# Designing a nanobody against Campylobacter acyl carrier protein

Target, Campylobacter acyl carrier protein: MSEAQILLSDIGRDDISEQELNLLDDGIIDSVDIIALVAAMQSRYGKDLDAKFLSAENFQSIAALNNMIKNAYGV

Starting nanobody, numbered sequentially: QVQLQESGGGSVQAGGSLKLSCAASGRTSSILGIGWFRQAPGQDREFVATINSGGRTKYADSVKGRFTISRDNAKNTGYLQMNSLKPEDTAVYYCAALDSDGSGLSGFIFYWGQGTQVTVSS

A model of the two together, with the target as the first chain:
């Protein structure tokens, strides 16, 4: 499982398909999921997510989440 | 700029109740979600609960059944009702809010409050 898939599973969203490209725009995730993901990232990687990564683009797909995690945390 | 002000903290004996408030003030475009986090001495900040503008909620397992998050969208205020409090709930409680940056769908701004102390005596 990728890092994004682990985090989504940790917040109870293992229902999300890798094929979904517009998670926010299609309403598949919302602010509850974003807040939970940010908290899960900070817990898993041991540091705060830099505010520059808080863009809607970074939350639209599993691929976008993995790219953000790589850039923010080096993993 | 949005400012978050927590209130309602204090000291209570185990089994007691407290209700926290988080008032958002300043220029807001749309508060998409409100959350509560807590930090006990020597520990990392811990997720407690979140609520979106439509009332959808999520809770940490450690508080389910005891804590209830709610919000008043007209007042841009979130609430955390804490019942059956335990000494383990002792922490500084922080409000967080997710707001859009006003540019439509391009960005979010994550705000933290100052924190309010909750102390639960055994």
């Amino acid at each position: 499982m990728s890092e994004a898939q682990i985090l989504l599973s940790d917040i109870g969203r293992d229902d999300i398909s890798e094929q979904e490209l517009n998670l926010l725009d299609d309403g598949i995730i919302d602010s509850v999921d974003i807040i939970a993901l940010v908290a899960a990232m900070q817990s898993r990687y041991g540091k705060d997510l830099d505010a520059k990564f808080l863009s809607a683009e970074n939350f639209q797909s599993i691929a976008a989440l993995n790219n953000m995690i790589k850039n923010a945390y080096g993993v | 700029q949005v400012q978050l002000q927590e209130s309602g903290g204090g000291s209570v004996q185990a089994g007691g109740s407290l209700k926290l408030s988080c008032a958002a003030s300043g220029r807001t475009s749309s508060i998409l979600g409100i959350g509560w986090f807590r930090q006990a001495p020597g520990q990392d900040r811990e997720f407690v609960a979140t609520i979106n503008s439509g009332g959808r909620t999520k809770y940490a397992d450690s508080v389910k059944g005891r804590f209830t998050i709610s919000r008043d969208n007209a007042k841009n205020t979130g609430y955390l009702q804490m019942n059956s409090l335990k000494p383990e709930d002792t922490a500084v409680y922080y409000c967080a809010a997710l707001d859009s940056d006003g540019s439509g769908l391009s960005g979010f701004i994550f705000y933290w409050g100052q924190g309010t102390q909750v102390t639960v005596s055994s």

Every structure and outcome here comes from computational prediction rather than measurement.

## The CDR loops and the target's helical face

Does p.Gly33Leu + p.Asn52Phe + p.Arg56Ile + p.Phe108Leu leave the modelled target bound more firmly than the starting design does?

Prediction: No, far less firmly, so the starting design remains the baseline, the best design so far. The candidate cannot be placed reliably on the target. It gives up binder Asn52's hydrogen bond to target Asp30, Arg56's salt bridges to target Asp30 and Asp33, and the Phe108 ring, so no single change can be blamed.

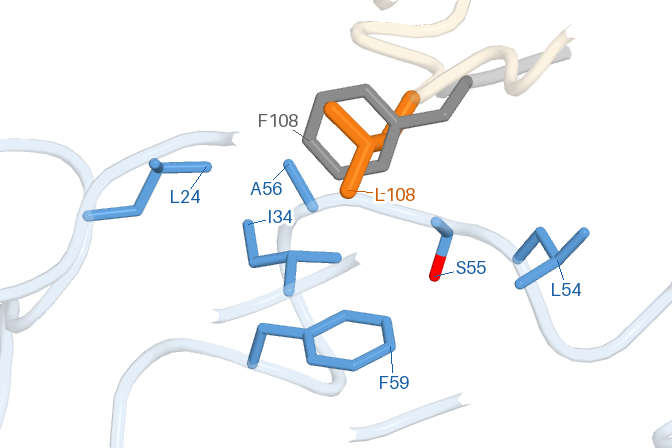
The p.Phe108Leu change, with the old side chain in gray, the new in orange, and target residues including Leu24, Ile34 and Leu54 in blue. Each close-up shows one of several predicted models, with close polar atoms joined by dashes; the description keeps to bonds found in a majority of the models.

Is the p.Gly33Pro + p.Ser106Leu candidate expected to bind more tightly than the baseline?

Prediction: No, less tightly. Binder Pro33 rests against target Ser31, which glycine only grazed, but neighboring Leu32 loses its backbone hydrogen bond to that serine. Proline's rigid ring may distort CDR1. Binder position 106 keeps its backbone hydrogen bond with target Ala56.

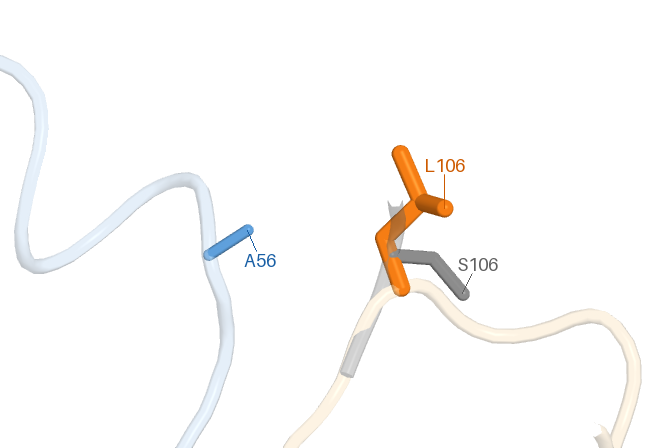
The p.Ser106Leu change beside target Ala56.

What happens to predicted binding when the nanobody carries p.Asn52Thr + p.Ser106Leu?

Prediction: Binding probably stays level, and the baseline stands. Binder Thr52 still meets target Val32 but lacks the hydrogen bond to Asp30. Elsewhere, binder Trp112 gains contact with target Ala39, Lys58 loses its packing, and Arg56 no longer sits near the like-charged target Arg13. The bond to Asp30 seems dispensable, or its loss is offset.

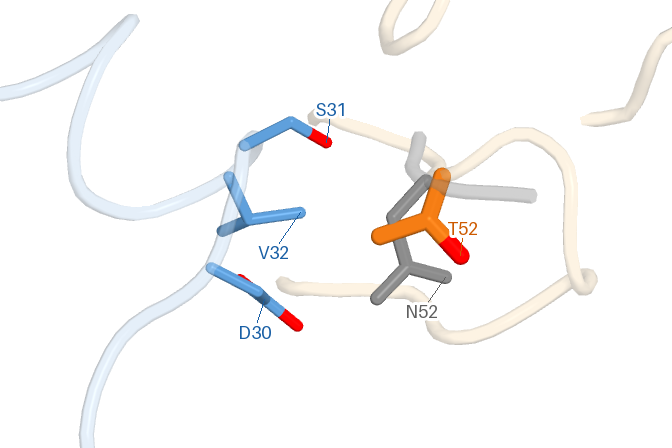
The p.Asn52Thr change near target Asp30, Ser31 and Val32.

Does p.Phe108Leu + p.Phe110Ser gain or lose computed affinity?

Prediction: It loses a great deal, and no dependable complex emerges. In the baseline, binder Phe108 nestles among target Leu24, Ile34 and Leu54 to Ala56, while Phe110 covers target Ile35 and Leu54. Removing both rings probably leaves this largely hydrophobic surface poorly covered.

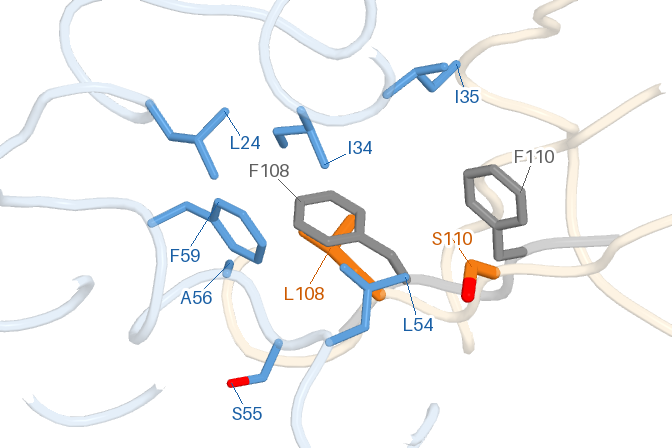
The p.Phe108Leu + p.Phe110Ser changes near target Leu24, Ile34, Ile35 and Leu54.

Would p.Gly33Asn + p.Asn52Tyr + p.Leu98Tyr + p.Leu105Ser hold the modelled target more firmly than the baseline?

Prediction: No, much less firmly, with no trustworthy arrangement to inspect. Three changes add bulk at the interface, including where binder Leu98 fits against target Ser31, Ile34 and Ile35, so crowding is plausible. Binder Leu105 had only skimmed target Ala56.

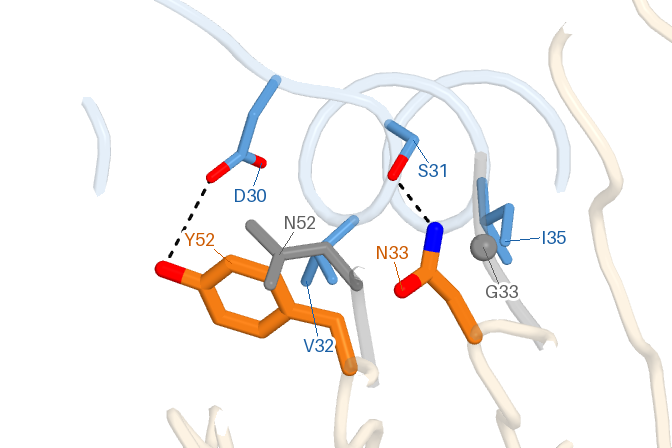
The p.Gly33Asn + p.Asn52Tyr changes near target Asp30, Ser31, Val32 and Ile35.

Is p.Thr50Phe + p.Phe108Val expected to bind more tightly than the baseline?

Prediction: No, less tightly. Binder Phe50 keeps threonine's contacts with target Val32 and Ile35 and adds Ser31. Binder Val108, however, reaches only target Ala56 and loses the backbone hydrogen bond with Leu54. Valine looks too short for this site, although other contacts shift too, including a lost hydrogen bond from binder Lys58 to target Ile11.

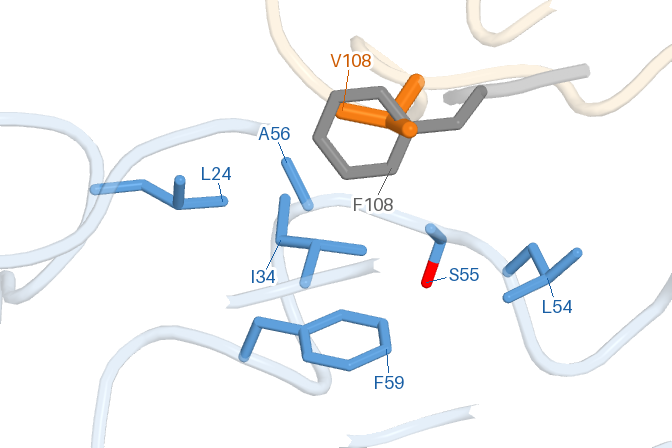
The p.Phe108Val change near target Leu24, Ile34, Leu54 and Ala56.

What happens to predicted binding with p.Thr50Arg + p.Arg56Gln + p.Lys58Ala + p.Phe108Tyr?

Prediction: It probably deteriorates sharply, and the binding position becomes uncertain. Binder Gln56 lacks the charge that paired with target Asp30 and Asp33, while Arg50 puts a charge where threonine met nonpolar target Val32 and Ile35. Either could hurt, as could the shorter Ala58 or the Tyr108 hydroxyl.

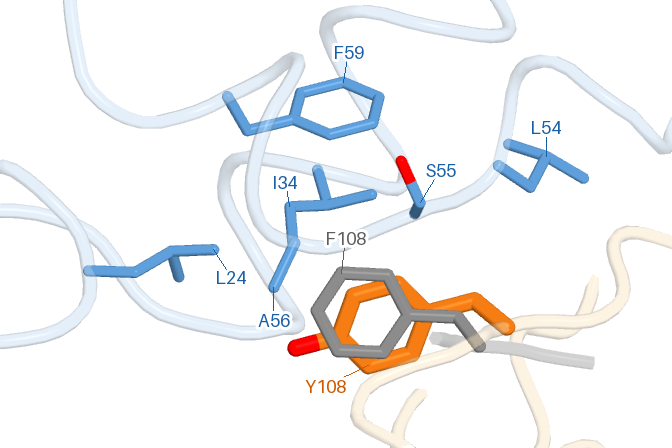
The p.Phe108Tyr change near target Leu24, Ile34, Leu54 and Phe59.

## The rim of the interface

Does p.Gly107Ile gain or lose computed affinity?

Prediction: It gains affinity and becomes the baseline. Binder Gly107 only brushed the target loop from Leu54 to Ala56, whereas isoleucine supplies a side chain that lies against Ser55. A salt bridge also appears between binder framework Arg45 and target Asp48. Either contact may explain the benefit of this single change.

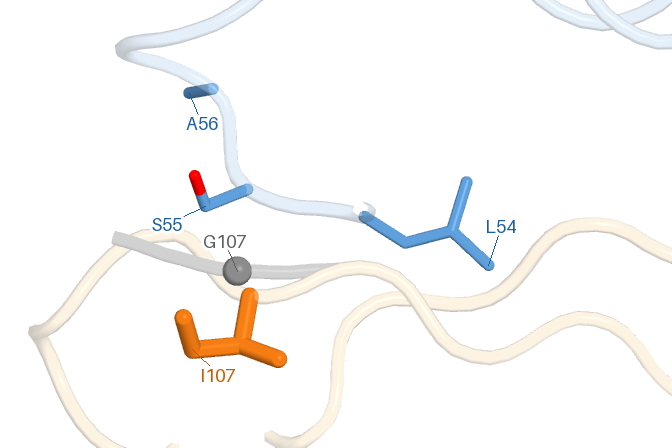
The p.Gly107Ile change beside target Leu54, Ser55 and Ala56.

Does p.Lys58Met + p.Ser103Glu leave the modelled target bound more firmly than this baseline does?

Prediction: Yes, more firmly, and both changes carry forward. Binder Met58 keeps contact with target Val32 and Ala36 but gives up lysine's hydrogen bond and packing with Ile11. An uncharged chain may suit this nonpolar patch better. Binder position 103 makes no lasting contact before or after, though its contribution cannot be excluded.

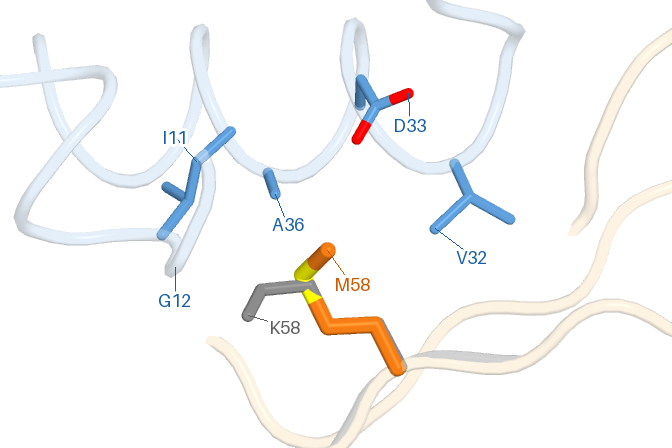
The p.Lys58Met change near target Ile11, Val32 and Ala36.

## CDR1 and the neighboring loops

Is p.Gly33Lys + p.Arg56Ser expected to bind more tightly than the baseline?

Prediction: No, far less tightly, and no reliable complex forms. Serine cannot replace binder Arg56's salt bridges with target Asp30 and Asp33. Lysine may also be too long for the space beside target Ser31 and Ile35.

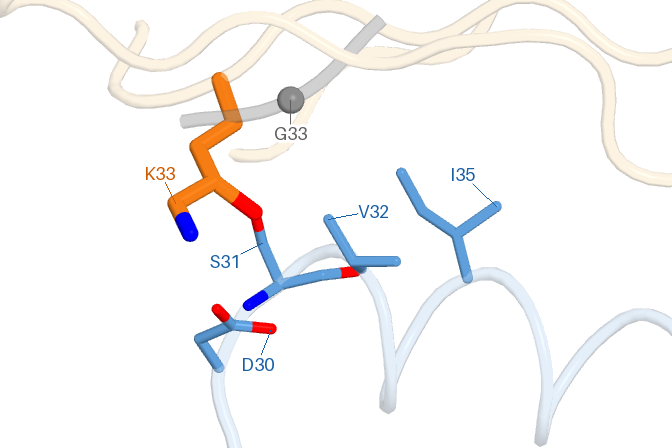
The p.Gly33Lys change near target Asp30, Ser31, Val32 and Ile35.

What happens to predicted binding with p.Gly33Ser + p.Asp99Ala + p.Ser106Asn + p.Phe110Leu?

Prediction: It probably improves, and all four changes join the baseline. Binder Ser33 and Leu32 now press against target Ser31, and binder Phe47 meets target Ile35. Binder Asn106 preserves the backbone bond with target Ala56, while position 99 still has no regular partner. Binder Leu110 only grazes target Val38 and Leu54, whereas phenylalanine lay against Ile35 and Val38. That ring appears dispensable here, but the credit belongs to the group.

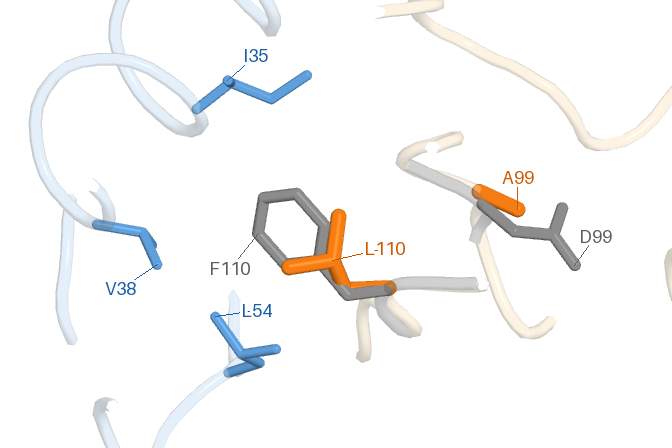
The p.Asp99Ala + p.Phe110Leu changes, with target Ile35, Val38 and Leu54.

Does p.Thr57Val + p.Leu105His gain or lose computed affinity?

Prediction: Neither; affinity is about the same, and the changes are not kept. Binder Thr57 and Leu105 had only glancing contacts with target Val32 and Ala56, respectively. Their replacements make no consistent contact, so little seems to be at stake.

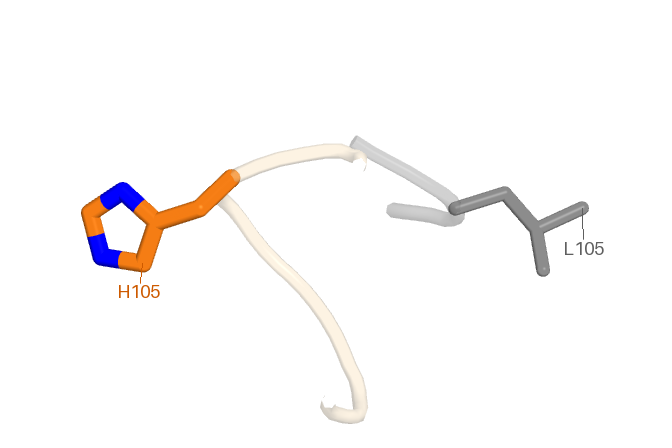
The p.Leu105His change, with the old binder overlaid on the new pose and no target residue near enough to draw.

Would p.Ser33Pro + p.Thr50Ala hold the modelled target more firmly than the baseline?

Prediction: No, less firmly. Binder Pro33 adds contact with target Ile35, but Leu32 again loses its backbone hydrogen bond to target Ser31, as with the earlier proline. Binder Ala50 scarcely reaches target Val32 and Ile35, and binder Phe47 and Leu98 also lose some packing. Both changes may contribute.

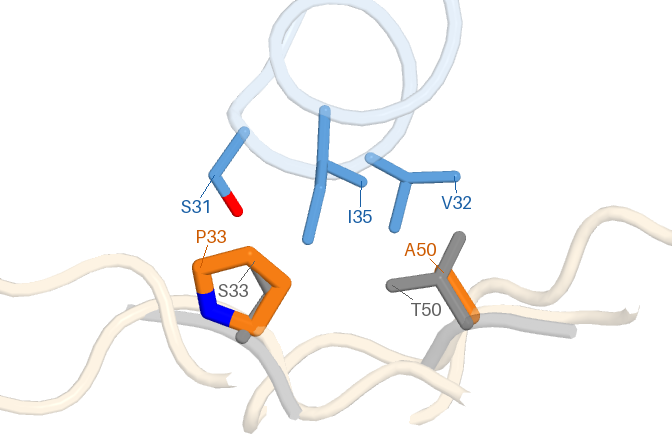
The p.Ser33Pro + p.Thr50Ala changes near target Ser31, Val32 and Ile35.

## CDR2 and the outer stretch of CDR3

Is p.Asn52Tyr expected to bind more tightly than the baseline?

Prediction: No, far less tightly. Binder Asn52 hydrogen-bonded to target Asp30 and rested on Val32, whereas tyrosine makes only faint contact. Binder Ser33 gains a hydrogen bond to target Ser31, but Leu32 loses its own, and binder Phe47 and Arg56 lose some packing. The ring seems too bulky to fit without disturbing its neighbors.

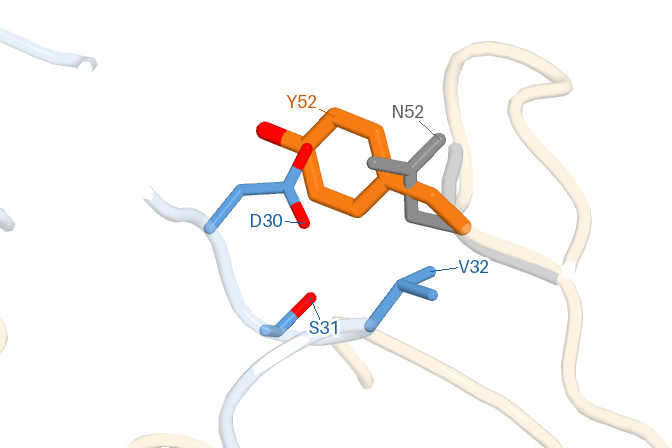
The p.Asn52Tyr change near target Asp30, Ser31 and Val32.

What happens to predicted binding with p.Ser100Arg + p.Gly104Asp?

Prediction: It probably improves, and both changes enter the baseline. Neither binder position touches the target consistently, before or after, so the contacts do not explain the gain. An effect on CDR3's shape is possible but unproven.

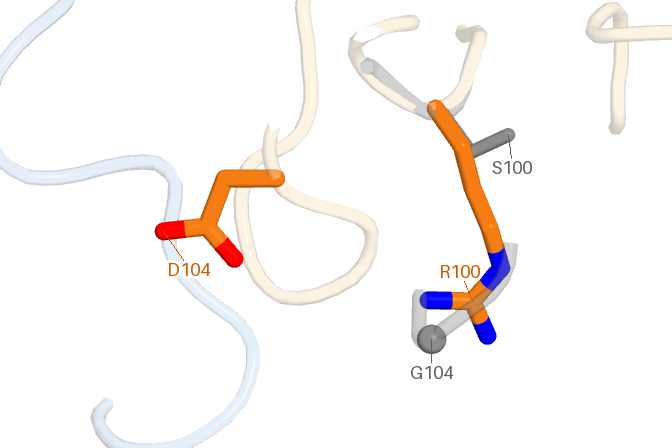
The p.Ser100Arg + p.Gly104Asp changes, with no target residue near enough to draw.

Does p.Asn52Ile gain or lose computed affinity?

Prediction: It loses a great deal and is not kept. Binder Ile52 touches target Asp30 and Val32, but its side chain cannot form hydrogen bonds. Binder Arg56 loses its packing against that aspartate, though Ser33 gains a hydrogen bond to target Ser31. Since the Thr52 candidate held level without the Asp30 bond, the likelier problem is a larger, wholly nonpolar group against a charged carboxylate.

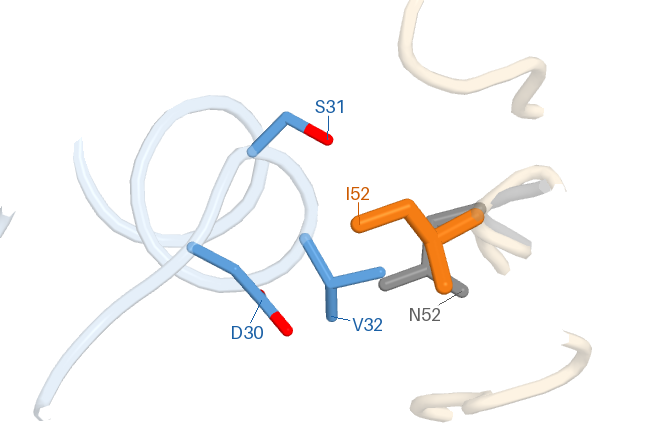
The p.Asn52Ile change near target Asp30, Ser31 and Val32.

## The whole interface

The best design carries p.Gly33Ser + p.Lys58Met + p.Asp99Ala + p.Ser100Arg + p.Ser103Glu + p.Gly104Asp + p.Ser106Asn + p.Gly107Ile + p.Phe110Leu. It is predicted to bind far better than the start, with a confidently modelled interface.

Final nanobody: QVQLQESGGGSVQAGGSLKLSCAASGRTSSILSIGWFRQAPGQDREFVATINSGGRTMYADSVKGRFTISRDNAKNTGYLQMNSLKPEDTAVYYCAALARDGEDLNIFILYWGQGTQVTVSS

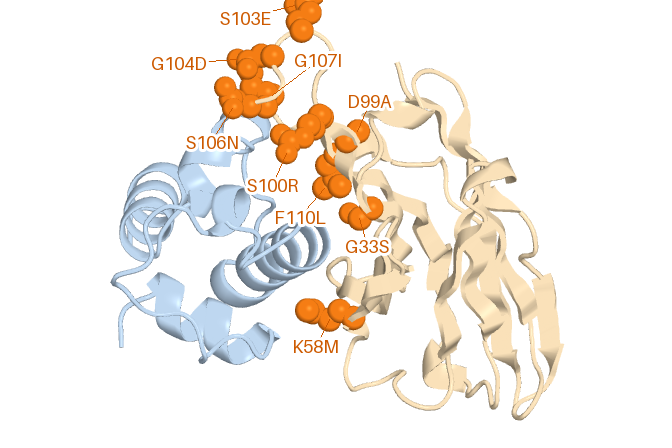
The final complex, with the target in pale blue, the binder in pale orange and side chains that differ from the start as orange spheres.

The predictions favor largely nonpolar coverage of the target helix from Ser31 to Ala39, supplied by binder Phe37, Phe47, Thr50, Met58 and Leu98. Beside it, target Asp30 and Asp33 are best matched by a positive binder Arg56 and a small polar residue at 52, where tyrosine and isoleucine should be avoided.

Along the target loop from Leu54 to Ala56, they favor backbone hydrogen bonds from binder positions 106 and 108, isoleucine at 107, and a Phe108 ring that also reaches target Leu24 and Ile34. Every candidate replacing binder Phe108 or Arg56 fares worse, so both are worth keeping, although neither is changed alone. Binder position 33 seems to suit glycine or serine. Proline and larger residues there appear only in losing combinations and are best avoided.